Mutating a nanobody against UPF0200 protein MmarC6_1392

The target is UPF0200 protein MmarC6_1392 from Methanococcus maripaludis: MKLIGITGMPGSGKSAITKLAEKYKIIVVSMGDVVRYETSKQGLRLNPENVGNTAVKLREIHGKEAIAVPCLNYVNEKYKCEDFVIIEGIRSIYEVNYLKKHAELDVIAIHSSPKTRFERLSGRNREDDSNDWNTFVERDERELNFSIGSVISLADYMVVNEGNYMDFMNDLENTFKKVINVI

The starting nanobody, numbered sequentially rather than by an antibody scheme: DVQLVESGGGLVQAGGSLRLSCAASGFFLRNYFLYWGRQAPGKGREWVSDISPEGEYIYYASSVKGRFTISRDNAKNTLYLQMNNLKPEDTALYYCVKIDDLYDPNYGVWGQGTQVTVSS

Every complex here is a computed model, and every binding outcome is a prediction rather than a measurement.

The nanobody's F28, in CDR1, rests against target E22. Is F28→L bad news for binding? No, the prediction is neither good nor bad, so the starting design remains the incumbent, the best so far. Leucine also reaches E22, which suggests that this contact needs no aromatic ring.

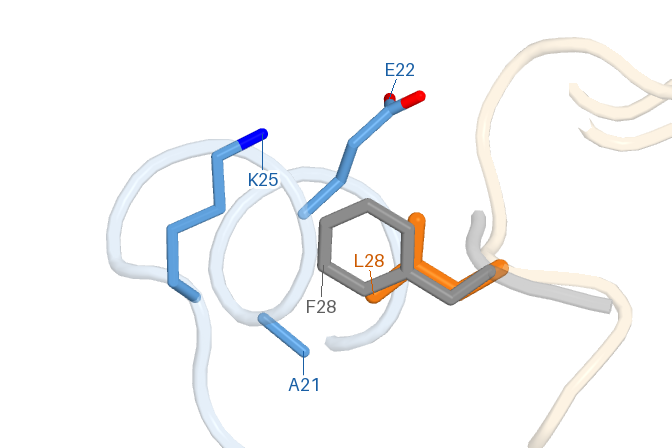
F28→L beside target A21, E22 and K25, with the old side chain gray, the new one orange and target residues blue. These views use one predicted model apiece and draw its polar contacts as dashes; some don't hold up in repeat predictions, and the text doesn't count them.

N31, in CDR1, touches target V28 and hydrogen-bonds to its backbone. Does N31→S sacrifice binding strength? No, predicted strength improves, and the mutation is kept. Serine holds the hydrogen bond without the packing, while the nanobody's R30 gains contact with target I27. The loop may settle differently, though the contacts offer no firm explanation.

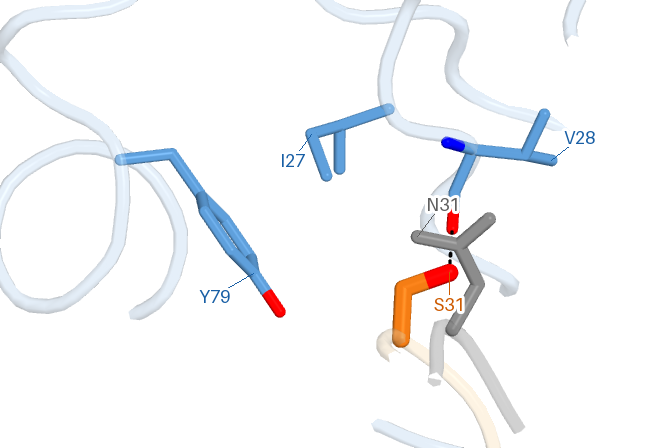
N31→S with target I27, V28 and Y79.

In CDR3, Y103 grazes target G52, A55 and R91, while Y107 lies against target R139 and hydrogen-bonds to it. Is binding lost with Y103→F plus Y107→D? No, it is predicted to be preserved, and the incumbent stays. F103 meets target R91 and F146, and D107 forms salt bridges with target K14 and R139. These plausible pairings bring no net gain, and the trial cannot separate their effects.

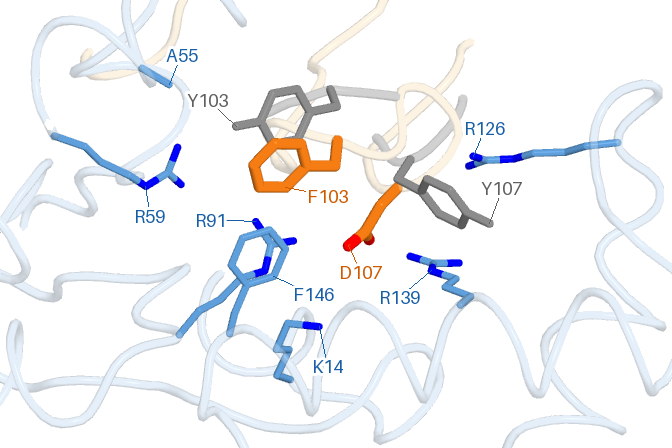
Y103→F and Y107→D among target K14, R91, R139 and F146.

Y59, in CDR2, leans on the target's R45 and hydrogen-bonds to it. What is the expected outcome of Y59→S? Binding is likely comparable to the incumbent's, and tyrosine stays. Serine hardly reaches that arginine. Either the contact matters little, or new ones compensate, such as a salt bridge from nanobody D100 to target R124.

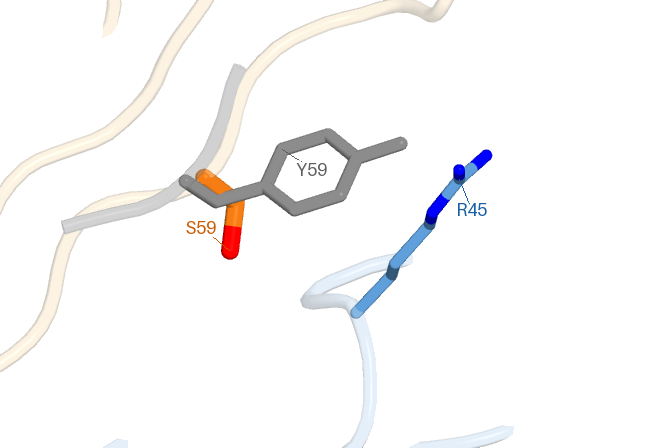
Y59→S next to target R45.

L102, in CDR3, nestles against target G32, V35 and V51. Is L102→I bad news for binding? No, it is modestly good news: predicted binding improves slightly, and isoleucine is carried forward. It retains the V35 contact, and the backbone of nanobody I99 gains a hydrogen bond to target R36. Branching nearer the backbone may adjust the loop while still suiting this nonpolar patch.

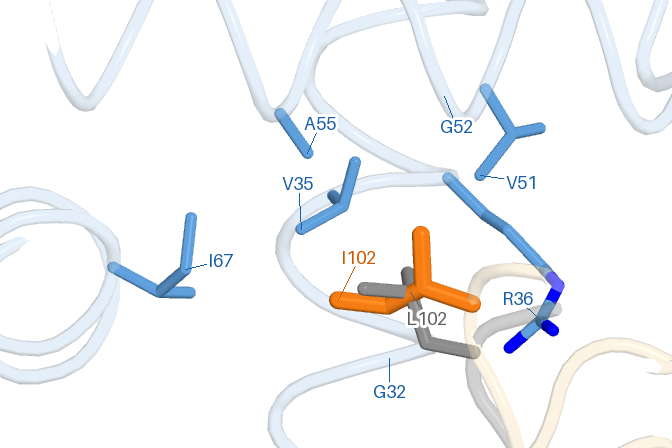
L102→I amid target G32, V35, R36 and V51.

D50, in CDR2, touches target L46. Does D50→I sacrifice binding strength? No, modelled strength is preserved, and the incumbent stands. Isoleucine also touches L46 and seems a more natural partner for it, but nanobody Y35 loses contact with that leucine, perhaps cancelling any benefit.

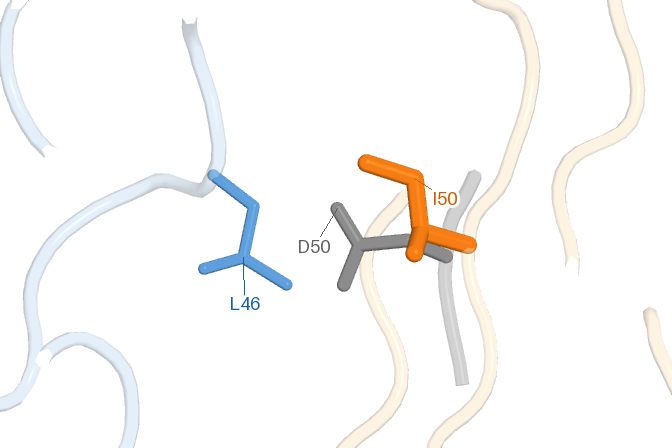
D50→I beside target L46.

F33, in CDR1, sits against target D33, R36, Y37 and L46, with a hydrogen bond from its backbone to that aspartate. Is binding lost with F33→E? Yes, predicted binding declines sharply, and the mutation is dropped. The nanobody can no longer be placed reliably, so its new contacts are unknown. A charged side chain probably cannot replace a broad ring on this partly nonpolar surface, especially beside an acidic residue.

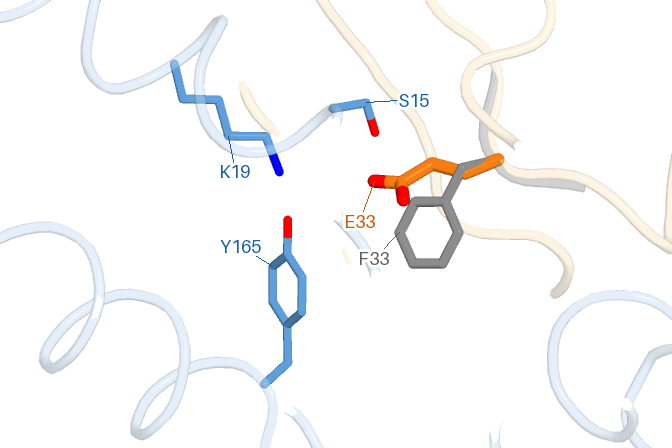
F33→E, with the old binder overlaid on the new pose and target S15, K19 and Y165 drawn.

The nanobody's S31 hydrogen-bonds to the backbone of target V28, and E54, in CDR2, forms a salt bridge with target K78. What should we expect from S31→N with E54→D? Binding is likely comparable, so neither is adopted. Both interactions survive, and asparagine again lies against V28. Given serine's earlier advantage, D54 may offset the reversal, or that advantage may depend on context.

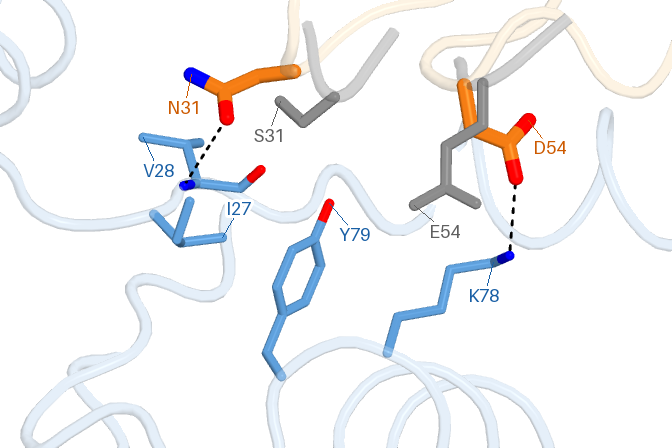
S31→N and E54→D with target I27, V28, K78 and Y79.

The nanobody's F28 still touches target E22, while I99, in CDR3, meets target R36 through packing and a backbone hydrogen bond. Are F28→L and I99→L together bad news? No, they are good news for predicted binding, and both enter the incumbent. L28 keeps the E22 contact, and L99 only brushes target D33 and R36. Further along CDR3, Y103 meets target R91 and D104 forms a salt bridge with target R139. Since F28→L alone was neutral earlier, I99→L may help by rearranging CDR3, but it is not tested alone.

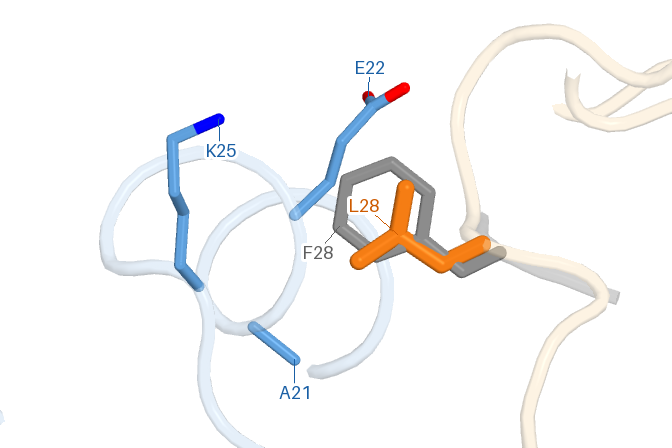
F28→L near target A21, E22 and K25.

The nanobody's F33 contacts target D33, R36, Y37 and L46, and D100, in CDR3, lies near the like-charged target E88. Does F33→V with D100→E sacrifice binding strength? Yes, a great deal of predicted strength is sacrificed, and both are discarded. Valine keeps the backbone hydrogen bond but misses Y37 and L46, while E100 merely skims target S15, S30 and R36. Loss of the ring is a likely cause, consistent with F33→E, though D100→E may contribute.

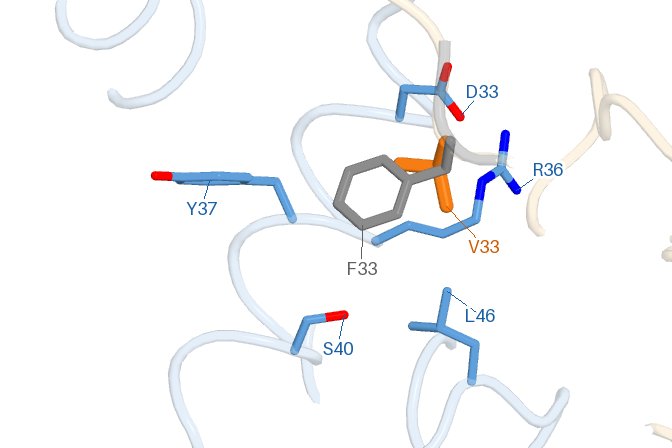
F33→V among target D33, R36, Y37, S40 and L46.

L34, in CDR1, has no lasting contact with the target. Is binding lost with L34→M? Yes, computed binding declines, so leucine stays. Methionine makes no consistent contact either, yet the salt bridge from nanobody E54 to target K78 disappears. The effect is probably indirect, perhaps through the way this residue supports the loops.

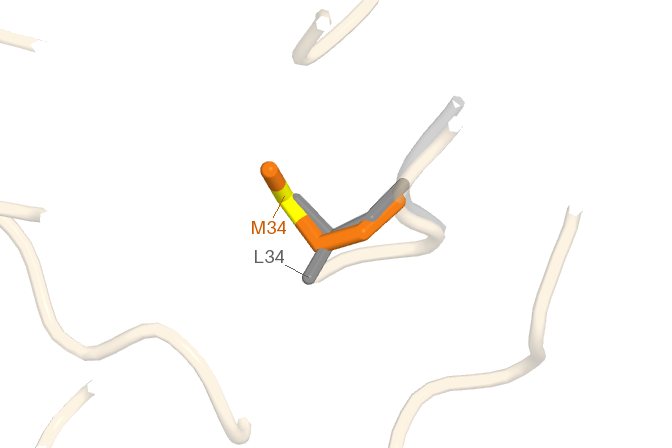
L34→M, with no target residue near enough to draw.

In CDR2, E56 touches target Y37 and forms a salt bridge with target K78, while Y57 covers target Y37, S40 and K41. What is the expected outcome of E56→D with Y57→L? Binding is likely impaired, and the incumbent is retained. Both replacements keep those partners, and D56 adds a hydrogen bond to Y37. However, nanobody E54 loses its bridge to K78, and nanobody Y59 its hydrogen bond to target R45. Smaller side chains may shift the loop, but neither mutation can be singled out.

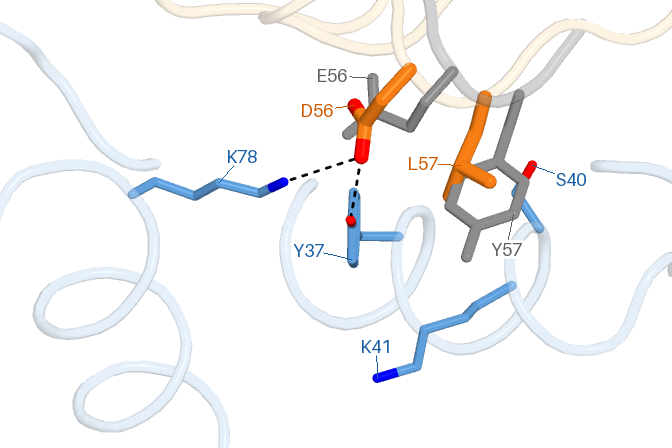
E56→D and Y57→L with target Y37, S40, K41 and K78.

Y32, in CDR1, rests on target V28. Is Y32→I bad news for binding? No, the prediction hardly moves, and tyrosine remains. Isoleucine leaves V28 and only grazes target D33. The ring may be dispensable, or new hydrogen bonds from the backbone of nanobody G26 to target K19 and E22 may compensate.

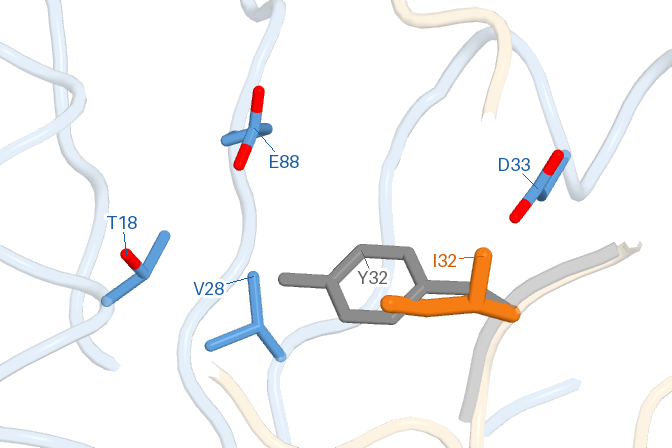
Y32→I near target T18, V28, D33 and E88.

The nanobody's E56 still lies against target Y37 and pairs with target K78. Does E56→Y sacrifice binding strength? Yes, predicted strength falls, and glutamate stays. Tyrosine finds no stable partner on the target. Removing the negative charge that complements the lysine probably accounts for part of the loss.

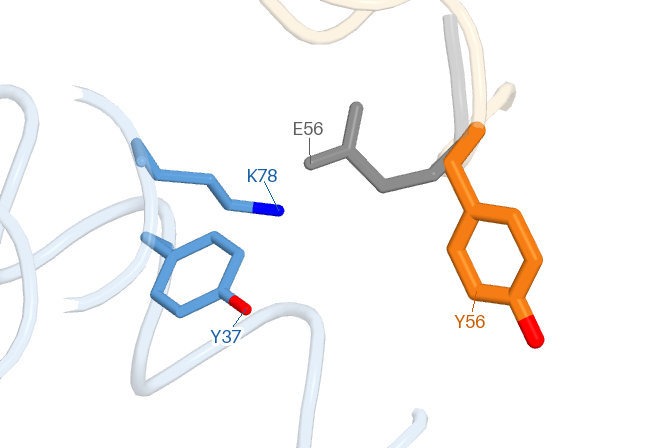
E56→Y beside target Y37 and K78.

In the incumbent, Y107 now makes only glancing contact with target R124 and R139. Is binding lost with Y107→D alone? No, a slight gain is predicted, and the mutation is kept. Aspartate forms a salt bridge with R139, plausibly worth more than a loosely placed ring. The same mutation brought no gain alongside Y103→F in an earlier incumbent, so its benefit seems to depend on its surroundings.

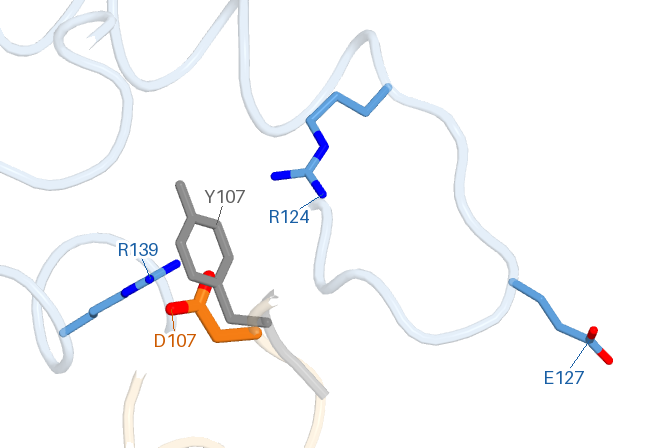
Y107→D with target R124, E127 and R139.

N106, in CDR3, touches target D128. What should we expect from N106→D? Binding is likely comparable, and the incumbent holds. Aspartate loses that contact, perhaps through repulsion between like charges. A new hydrogen bond from the backbone of nanobody Y103 to target R142 may help balance the loss.

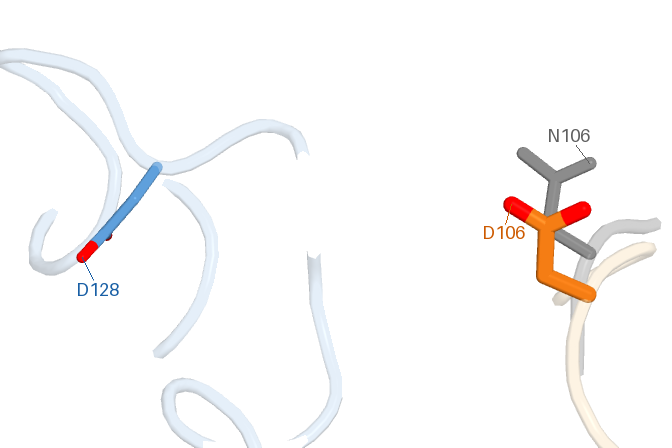
N106→D next to target D128.

The best design overall carries F28→L, N31→S, I99→L, L102→I and Y107→D. It is predicted to bind far better than the starting nanobody, with a confidently modelled interface.

Its sequence is: DVQLVESGGGLVQAGGSLRLSCAASGFLLRSYFLYWGRQAPGKGREWVSDISPEGEYIYYASSVKGRFTISRDNAKNTLYLQMNNLKPEDTALYYCVKLDDIYDPNDGVWGQGTQVTVSS

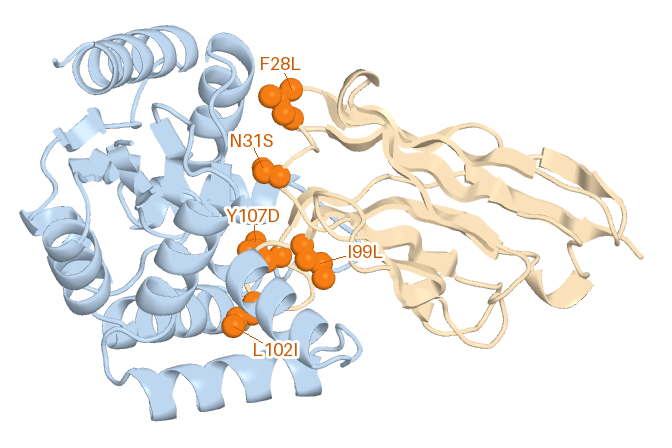
The whole final complex, with the target pale blue, the nanobody pale orange and side chains that differ from the start as orange spheres.

Against this target, the predictions favor a CDR1 with phenylalanine at position 33, spanning target D33, R36, Y37 and L46. They also favor a small hydrogen-bonding residue at 31, facing the backbone of target V28, while leucine suffices at 28. In CDR2, they favor keeping acidic residues at 54 and 56 beside target K78, with E56 and Y57 together against target Y37. In CDR3, the preferred design has leucine at 99, nonpolar isoleucine at 102 against target V35, and aspartate at 107 opposite target R139. Its D101 also pairs with target R91 and R142, though no trial tests that position.

Nanobody positions 32, 50, 59 and 106 appear tolerant of the mutations tried. The predictions argue most strongly against replacing F33, and also against tyrosine at 56, shrinking 56 and 57 together, and methionine at 34, even though that position has no lasting contact with the target.